Biochemist: The target is a MaoC-like domain-containing protein from Chloroflexota, and the binder is a 65-residue minibinder.
Target sequence: MQLGTTFTLRRVLTQDDFNRFAALSGDNNPIHVDPAFSARTAFGKTVAHGMFLYSLVCGLLATHFGNASQITQDLMFPNPSYVGEEVTVSLKVVEIKDSEARLETIVSKPSGEIGLQGETTIRWMAA
Starting binder: MRLRIEIDPDGPGDLKVEPDDPDARVTTNNDPKSRFSTALVESADETFLVIYDRRTGKLLPDRIQ

The two are predicted to dock like this:
């Protein structure tokens, strides 16, 4: 593993994704699950829950860093991510020290805008 | 809203979540005998459910099926 190593995943966001996440999380805010309501807002379309986007980051971590534990995660959600958009989920290694690494965790949109911005510190644990 | 999520390195994997919104309410469940720790963060406009899986050492998507 080297500094700058990057892993990516692309995913089209669907209304079914938002509806299922709302059911699991209990966050039924109509901006996520009601297209007619969202059409009346400045958003115009339904938007992803921030933690749904984070769930995609979790998937990428499980795939590429399966033997590591997370110590921290910082998260921000600078821009909405709309139904129908194809997002790019990325992990980038930005620091390595001993058995720990710091990863930039980003969900970006085709426009170049960021839907999720964050950073996680992981540690490889001896048994 | 910004979240700072920490796993307590000195404890049994206790989940701590700190939003930057002073009006946000955080409800945690950190039973060390449970596989999962959870933190529900609620504000006027946003809700976040954070799950920590002690078996894998990772935060988990909110999908339990």
């Amino acid at each position: 593993m080297q500094l700058g190593t990057t892993f990516t995943l692309r995913r089209v966001l669907t209304q079914d994704d938002f509806n299922r996440f709302a059911a699991l999380s209990g966050d039924n805010n109509p901006i996520h699950v009601d297209p007619a309501f969202s059409a009346r807002t400045a958003f115009g379309k339904t938007v992803a829950h921030g933690m749904f986007l984070y769930s995609l980051v979790c998937g990428l971590l499980a795939t590429h860093f399966g033997n590591a534990s997370q110590i921290t995660q910082d998260l921000m959600f600078p821009n909405p991510s709309y139904v129908g958009e194809e997002v790019t989920v990325s992990l980038k290694v930005v620091e390595i020290k001993d058995s720990e690494a710091r990863l930039e965790t980003i969900v970006s949109k085709p426009s170049g805008e960021i839907g999720l911005q964050g950073e996680t510190t992981i540690r490889w644990m001896a048994a | 809203m910004r979240l700072r999520i920490e796993i307590d390195p000195d404890g049994p994997g206790d989940l701590k979540v700190e939003p930057d919104d002073p009006d946000a309410r955080v409800t945690t469940n950190n039973d060390p005998k449970s596989r999962f720790s959870t933190a529900l963060v609620e504000s006027a406009d946003e809700t976040f459910l954070v799950i920590y899986d002690r078996r894998t050492g990772k935060l988990l998507p909110d999908r339990i099926q």
Every structure and binding effect discussed here is computed, not measured at the bench.

Biochemist: Take the variant with L3K and P61N. Binder L3, in the first strand, pairs backbone to backbone with the target's L75, and binder P61, in a loop near the end, rests on the target's S55 and C58. Can the pair be regarded as beneficial for engagement of the target?

Structural biologist: No, it is predicted to be strongly detrimental, so the start remains the incumbent. The model finds no dependable placement for this variant, so there are no new contacts to read. A charged lysine probably suits the surroundings of nonpolar L75 poorly, but P61N could share the blame.

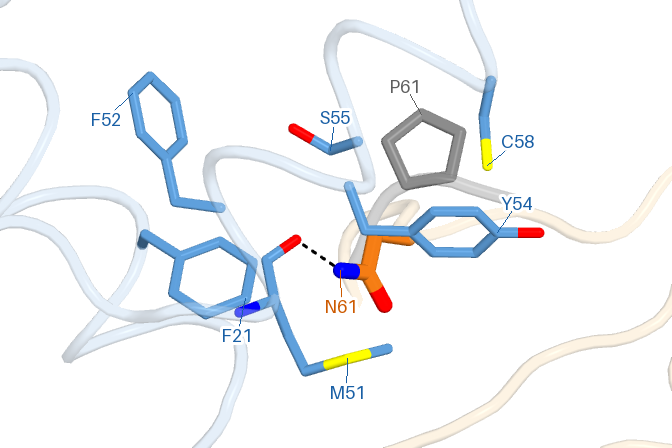
Close-up of P61N, with the old side chain in gray, the new one in orange, and target residues F21, M51, F52, Y54, S55 and C58 in blue. The close-ups each come from a single predicted structure, whose polar contacts are dashed; a bond that most other predictions lack is treated as absent in the text.

Biochemist: Next, P61A, D62P and Q65N together. P61 touches the target's S55 and C58. D62 lies against F21, L24 and S25, and its side chain hydrogen-bonds to the backbone of S25. Q65 has no steady contact. What do these mutations do to binding?

Structural biologist: They strengthen it greatly, by prediction, and all three carry forward in the new incumbent. A61 keeps S55 but not C58, P62 keeps F21 and L24 but gives up S25, and N65 only grazes the target's R11. Elsewhere, binder F48 gains G50, Y54 and L75, while R2 loses its salt bridge with D74. Nonpolar proline plausibly suits F21 and L24 better than charged aspartate, though the three mutations aren't separated.

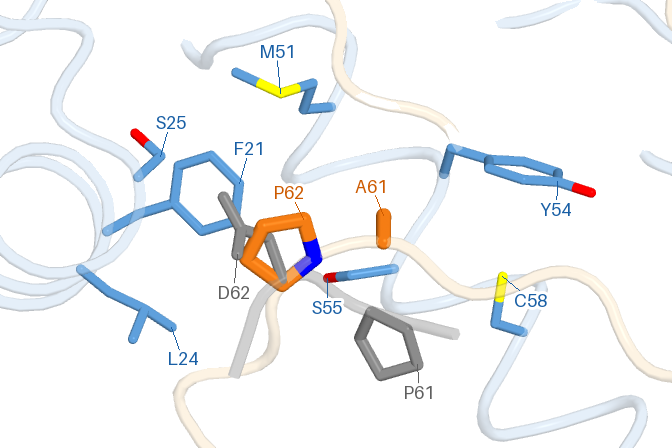
Close-up of D62P and P61A, with target residues F21, L24, S25, M51, Y54, S55 and C58.

Biochemist: Now R2K, Y52L and P62T. R2 packs against the target's M76, Y52 brushes Q70, and P62 covers F21 and L24. If these were made, would binding to the target suffer?

Structural biologist: Yes, the model expects it to suffer badly, and the incumbent stays. It can't settle on a way for this variant to sit. Swapping proline for more polar threonine beside F21 and L24 may contribute, but the other two mutations can't be ruled out.

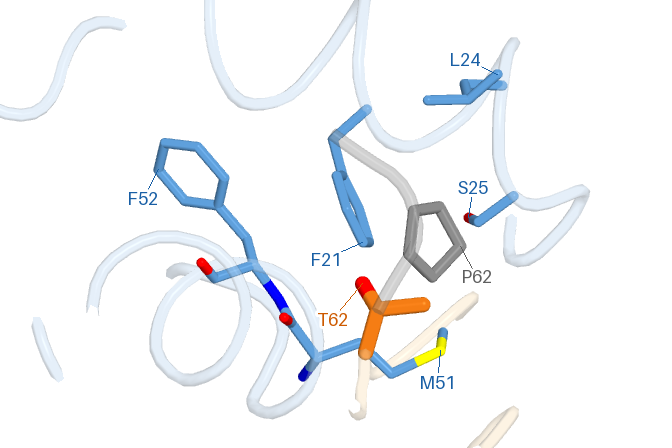
Close-up of P62T, the variant laid onto the earlier design's pose, with target residues F21, L24, S25, M51 and F52.

Biochemist: R2K returns, this time with T47A. R2 still sits on the target's M76, and T47 lightly touches D27 and M51. Should this pair go into the affinity-maturation round?

Structural biologist: No; it is predicted to undermine binding, and the incumbent holds. K2 keeps M76, but A47 has no steady contact. F48 loses G50, Y54 and L75, while K58 picks up L61. Alanine's small side chain is probably too short to maintain the touch at position 47, though R2K may also matter.

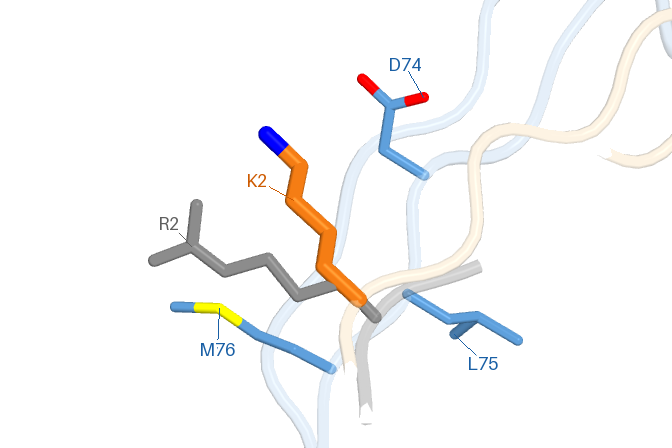
Close-up of R2K, with target residues D74, L75 and M76.

Biochemist: Could you give me your verdict on A61L with I64K: a help, a hindrance, or neither? A61 touches the target's S55. I64 packs among D17, R20, F21 and F52, and its backbone hydrogen-bonds to R20.

Structural biologist: A serious hindrance, according to the model, so neither is kept. L61 reaches F21 as well as S55, but K64 merely grazes L24 and its backbone bond to R20 is gone. F48 again loses G50, Y54 and L75. Lysine's positive charge is likely unwelcome near R20 and the two phenylalanines, although A61L is not cleared.

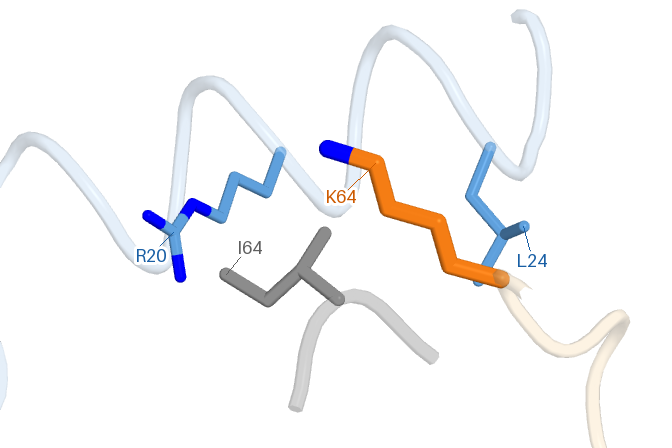
Close-up of I64K, the old binder laid onto the new pose, with target residues R20 and L24.

Biochemist: Consider I7V and D14T. I7, in the first strand, pairs backbone to backbone with the target's I71 and packs on it; D14 is in a loop that touches nothing steadily. Can this variant be regarded as beneficial?

Structural biologist: Yes, it is predicted to be beneficial, and both mutations join the incumbent. V7 keeps the pairing and the packing on I71, and T14 still has no steady contact. L3 now packs on L75, while L59 lets go of Y54 and Q73. Valine is nonpolar like isoleucine, which fits the preserved contact, but the contacts don't really explain the gain.

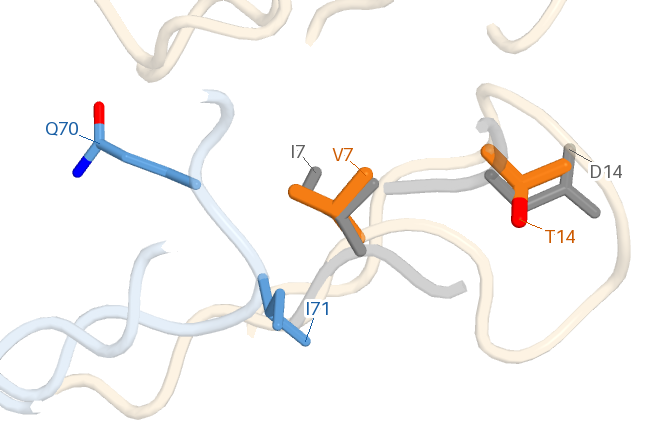
Close-up of I7V and D14T, with target residues Q70 and I71.

Biochemist: What does V7H with K58I do to binding? V7 pairs with and packs on the target's I71, and K58's side chain hydrogen-bonds to the backbone of F65, G66 and A68.

Structural biologist: It weakens binding severely in the predictions, and the incumbent is unchanged. No trustworthy arrangement emerges. Isoleucine's side chain cannot replace lysine's hydrogen bonds, which is one likely cause; polar histidine against I71 may be another.

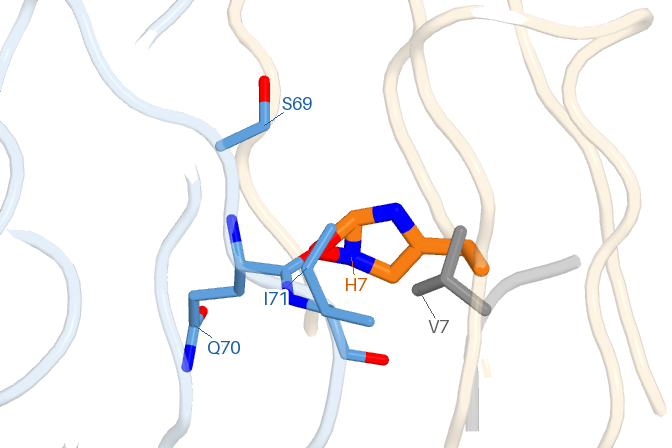
Close-up of V7H, with target residues S69, Q70 and I71.

Biochemist: A gentler-looking pair is I5V and I64V. I5 pairs backbone to backbone with the target's Q73 and packs on it, and I64 packs on D17, R20, F21 and F52, with a backbone bond to R20. Would binding suffer?

Structural biologist: Yes, by a large margin in the model, so both isoleucines stay. V5 keeps its contacts, and V64 keeps its packing but loses the bond to R20. T47 drops D27 and F48 drops Y54 and L75, while L59 gains Y54 and Q73. Valine is slightly smaller, but these shifts don't fully explain so large a fall.

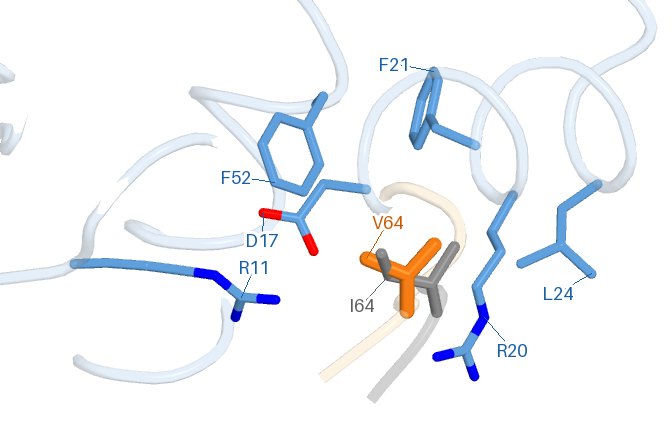
Close-up of I64V, with target residues R11, D17, R20, F21, L24 and F52.

Biochemist: Should R2D and A61M go into the affinity-maturation round? R2 packs on the target's M76 and A61 on S55.

Structural biologist: No; the variant is predicted to bind far worse, and the incumbent stands. Yet contacts are gained. D2 keeps M76 and its side chain bonds to the backbone of F77, while M61 reaches M51 and Y54 as well as S55. L3 gains M51, D45's backbone bonds to N29, and K58 packs on G66. F48, however, loses G50, Y54 and L75. Perhaps the bulkier methionine crowds F48's place by Y54, though R2D clouds the reading.

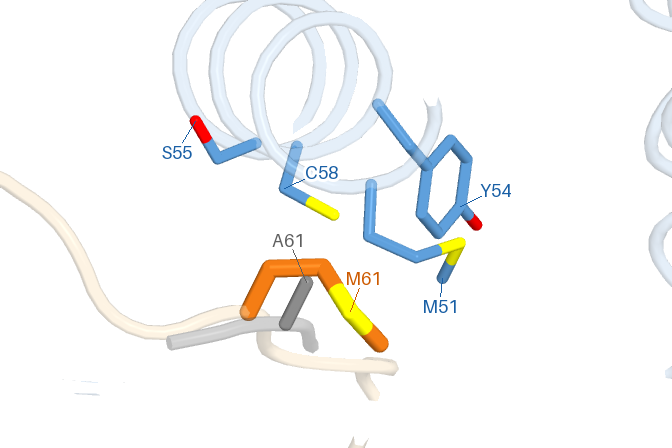
Close-up of A61M, with target residues M51, Y54, S55 and C58.

Biochemist: Your verdict on L3Y, D45E and L59F? L3 pairs with and packs on the target's L75, D45 grazes N29, and L59 packs on Q70 with a backbone bond to it.

Structural biologist: A major hindrance, the model suggests; nothing is carried forward. Y3 keeps the pairing but packs on F77 instead of L75, and E45 still only grazes N29. F59 keeps its bond and spreads over Q70, I71, T72 and Q73. E6 gains T72 and P9 gains I71, but T47 loses D27 and F48 loses G50 and Y54. The larger aromatic side chains may disturb the fit, though which mutation matters most is unclear.

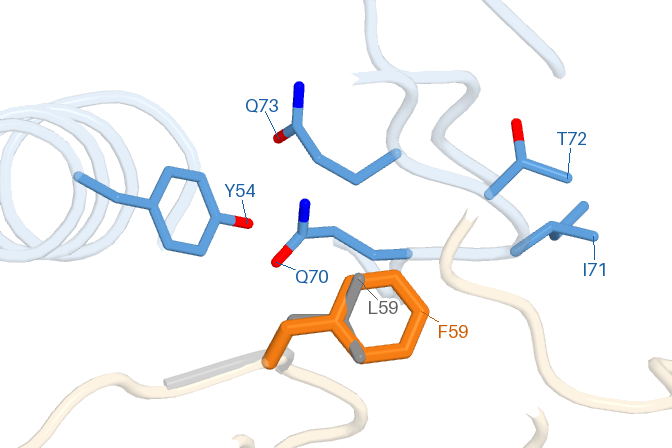
Close-up of L59F, with target residues Y54, Q70, I71, T72 and Q73.

Biochemist: Can F48H with A61P be regarded as beneficial? F48 packs on the target's G50, M51, Y54, L75 and F77, and A61 on S55.

Structural biologist: No, it is predicted to be highly detrimental, and the incumbent remains. H48 keeps only M51 and F77. P61 regains C58 beside S55, L59 gains Y54 and Q73, and P62 trades M51 for S25. L3 loses L75 and I64 loses D17. Histidine is more polar than phenylalanine, so it probably suits this largely nonpolar patch less well; A61P may add to the harm.

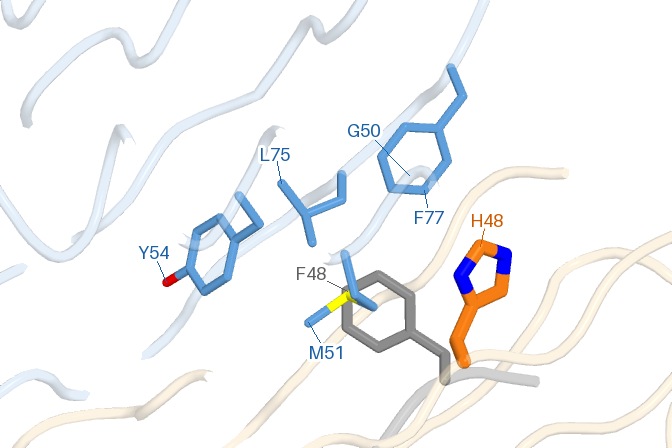
Close-up of F48H, with target residues G50, M51, Y54, L75 and F77.

Biochemist: What does K58F with I64V do to binding? K58's side chain bonds to the target backbone at F65, G66 and A68, and I64 packs on D17, R20, F21 and F52, with a backbone bond to R20.

Structural biologist: It weakens it heavily, by prediction, and the incumbent keeps its place. F58 packs on L61, A62 and Q70 instead, and V64 retains only packing on R20. L59 gains Y54 and Q73, but L3 loses L75 and F48 loses G50 and Y54. Phenylalanine's side chain cannot make lysine's hydrogen bonds, a likely part of the cost alongside I64V.

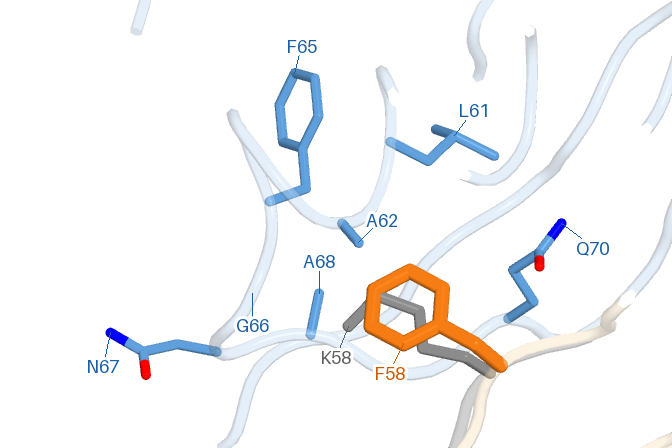
Close-up of K58F, with target residues L61, A62, F65, G66, N67, A68 and Q70.

Biochemist: If R2H and I5S were made, would binding suffer? R2 packs on the target's M76, and I5 pairs with and packs on Q73.

Structural biologist: Yes, the predicted loss is large, and neither is adopted. The model cannot place this variant reliably. Serine is small and polar, so it likely gives up much of isoleucine's packing, but R2H isn't ruled out.

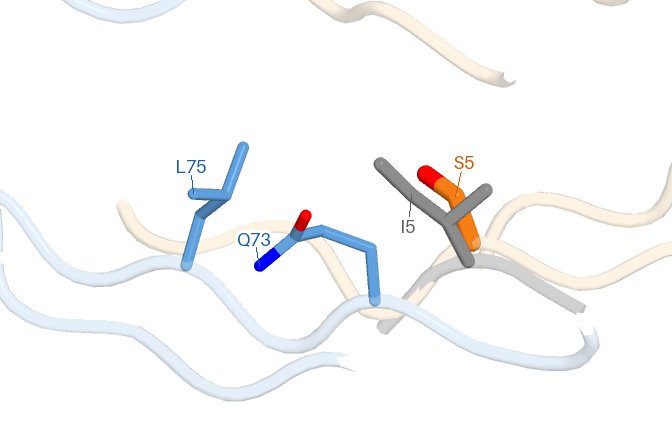
Close-up of I5S, the variant laid onto the earlier design's pose, with target residues L75 and Q73.

Biochemist: Should L3K, now with F48L, go into the affinity-maturation round? L3 pairs with and packs on the target's L75; F48 covers G50, M51, Y54, L75 and F77.

Structural biologist: No; it is expected to undermine binding drastically, so the incumbent is untouched. Again, no credible bound arrangement appears. Lysine brings charge to a nonpolar contact, while leucine lacks phenylalanine's aromatic ring; either could be responsible.

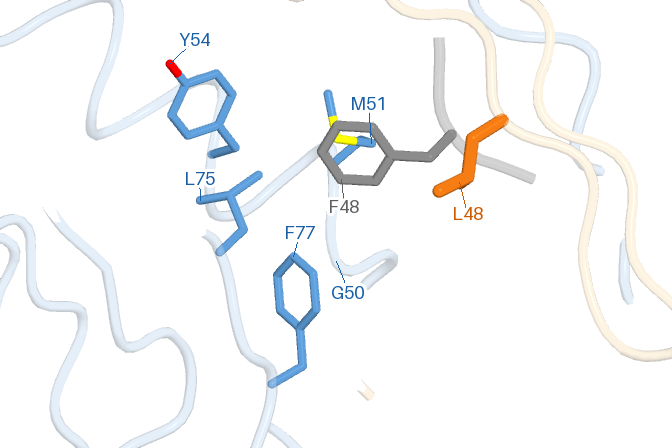
Close-up of F48L, with target residues G50, M51, Y54, L75 and F77.

Biochemist: Your verdict on E46Q and A61E: help, hindrance, or neither? E46 brushes the target's D27 and G50, and A61 packs on S55.

Structural biologist: A hindrance, and a large one in the predictions; the incumbent stays. Q46 has no steady contact, while E61 still packs on S55. L59 gains Y54, but L3 loses L75 and F48 loses G50 and Y54. A bulkier, charged side chain at 61 may disturb the neighboring packing, though E46Q is also in play.

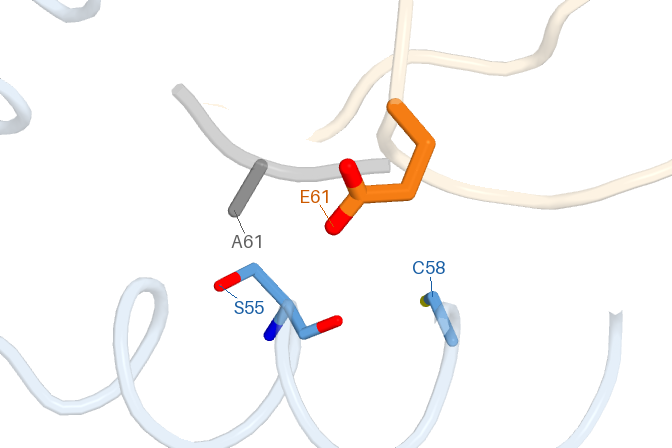
Close-up of A61E, the old binder laid onto the new pose, with target residues S55 and C58.

Biochemist: Can T47I with R54K be regarded as beneficial? T47 packs on the target's D27, and R54 has no steady contact.

Structural biologist: Yes, it is predicted to be beneficial, and both mutations enter the incumbent. I47 still packs on D27 and adds a backbone hydrogen bond to it, while K54 still touches nothing steadily. The new bond makes T47I the likelier contributor, but the two aren't separated.

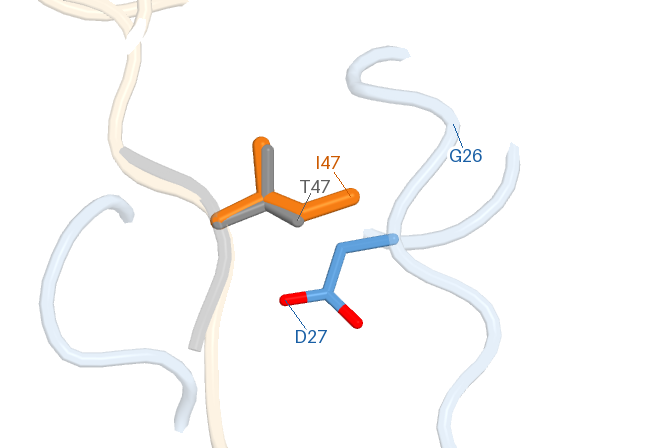
Close-up of T47I, with target residues G26 and D27.

Biochemist: So which design finishes as the overall best?

Structural biologist: This last variant, predicted to bind far better than the start. It carries I7V, D14T, T47I, R54K, P61A, D62P and Q65N.
Final binder: MRLRIEVDPDGPGTLKVEPDDPDARVTTNNDPKSRFSTALVESADEIFLVIYDKRTGKLLAPRIN

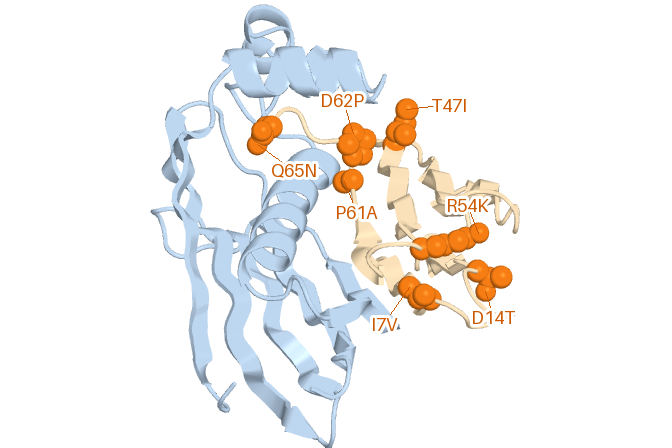
The whole final complex, with the target in pale blue, the binder in pale orange, and the side chains that differ from the start as orange spheres.

Biochemist: What does this target want from a binder?

Structural biologist: The predictions favor a nonpolar first strand: L3, I5 and V7 pair with the target's L75, Q73 and I71. Lysine at 3, serine at 5 and histidine at 7 all appear in variants that fail badly. F48 should stay aromatic and nonpolar over M51, Y54, L75 and F77, since histidine and leucine both accompany large losses. K58 needs a side chain that can hydrogen-bond to the backbone around G66, which isoleucine and phenylalanine cannot do.

Biochemist: And the far end of the binder?

Structural biologist: Keep 61 small: alanine is favored, while asparagine, leucine, methionine, proline and glutamate all sit in losing variants. Proline suits 62, beside F21 and L24, and isoleucine suits 64, where lysine and even valine coincide with large losses. At 47, isoleucine looks better than threonine, and alanine worse. Leave R2 and L59 alone, as no variant changing them is favored. Avoid judging by contact number alone, because several poor variants gain contacts. Most of these mutations were modelled in company, so each lesson is a lead to test singly, and whether any design truly binds remains unknown.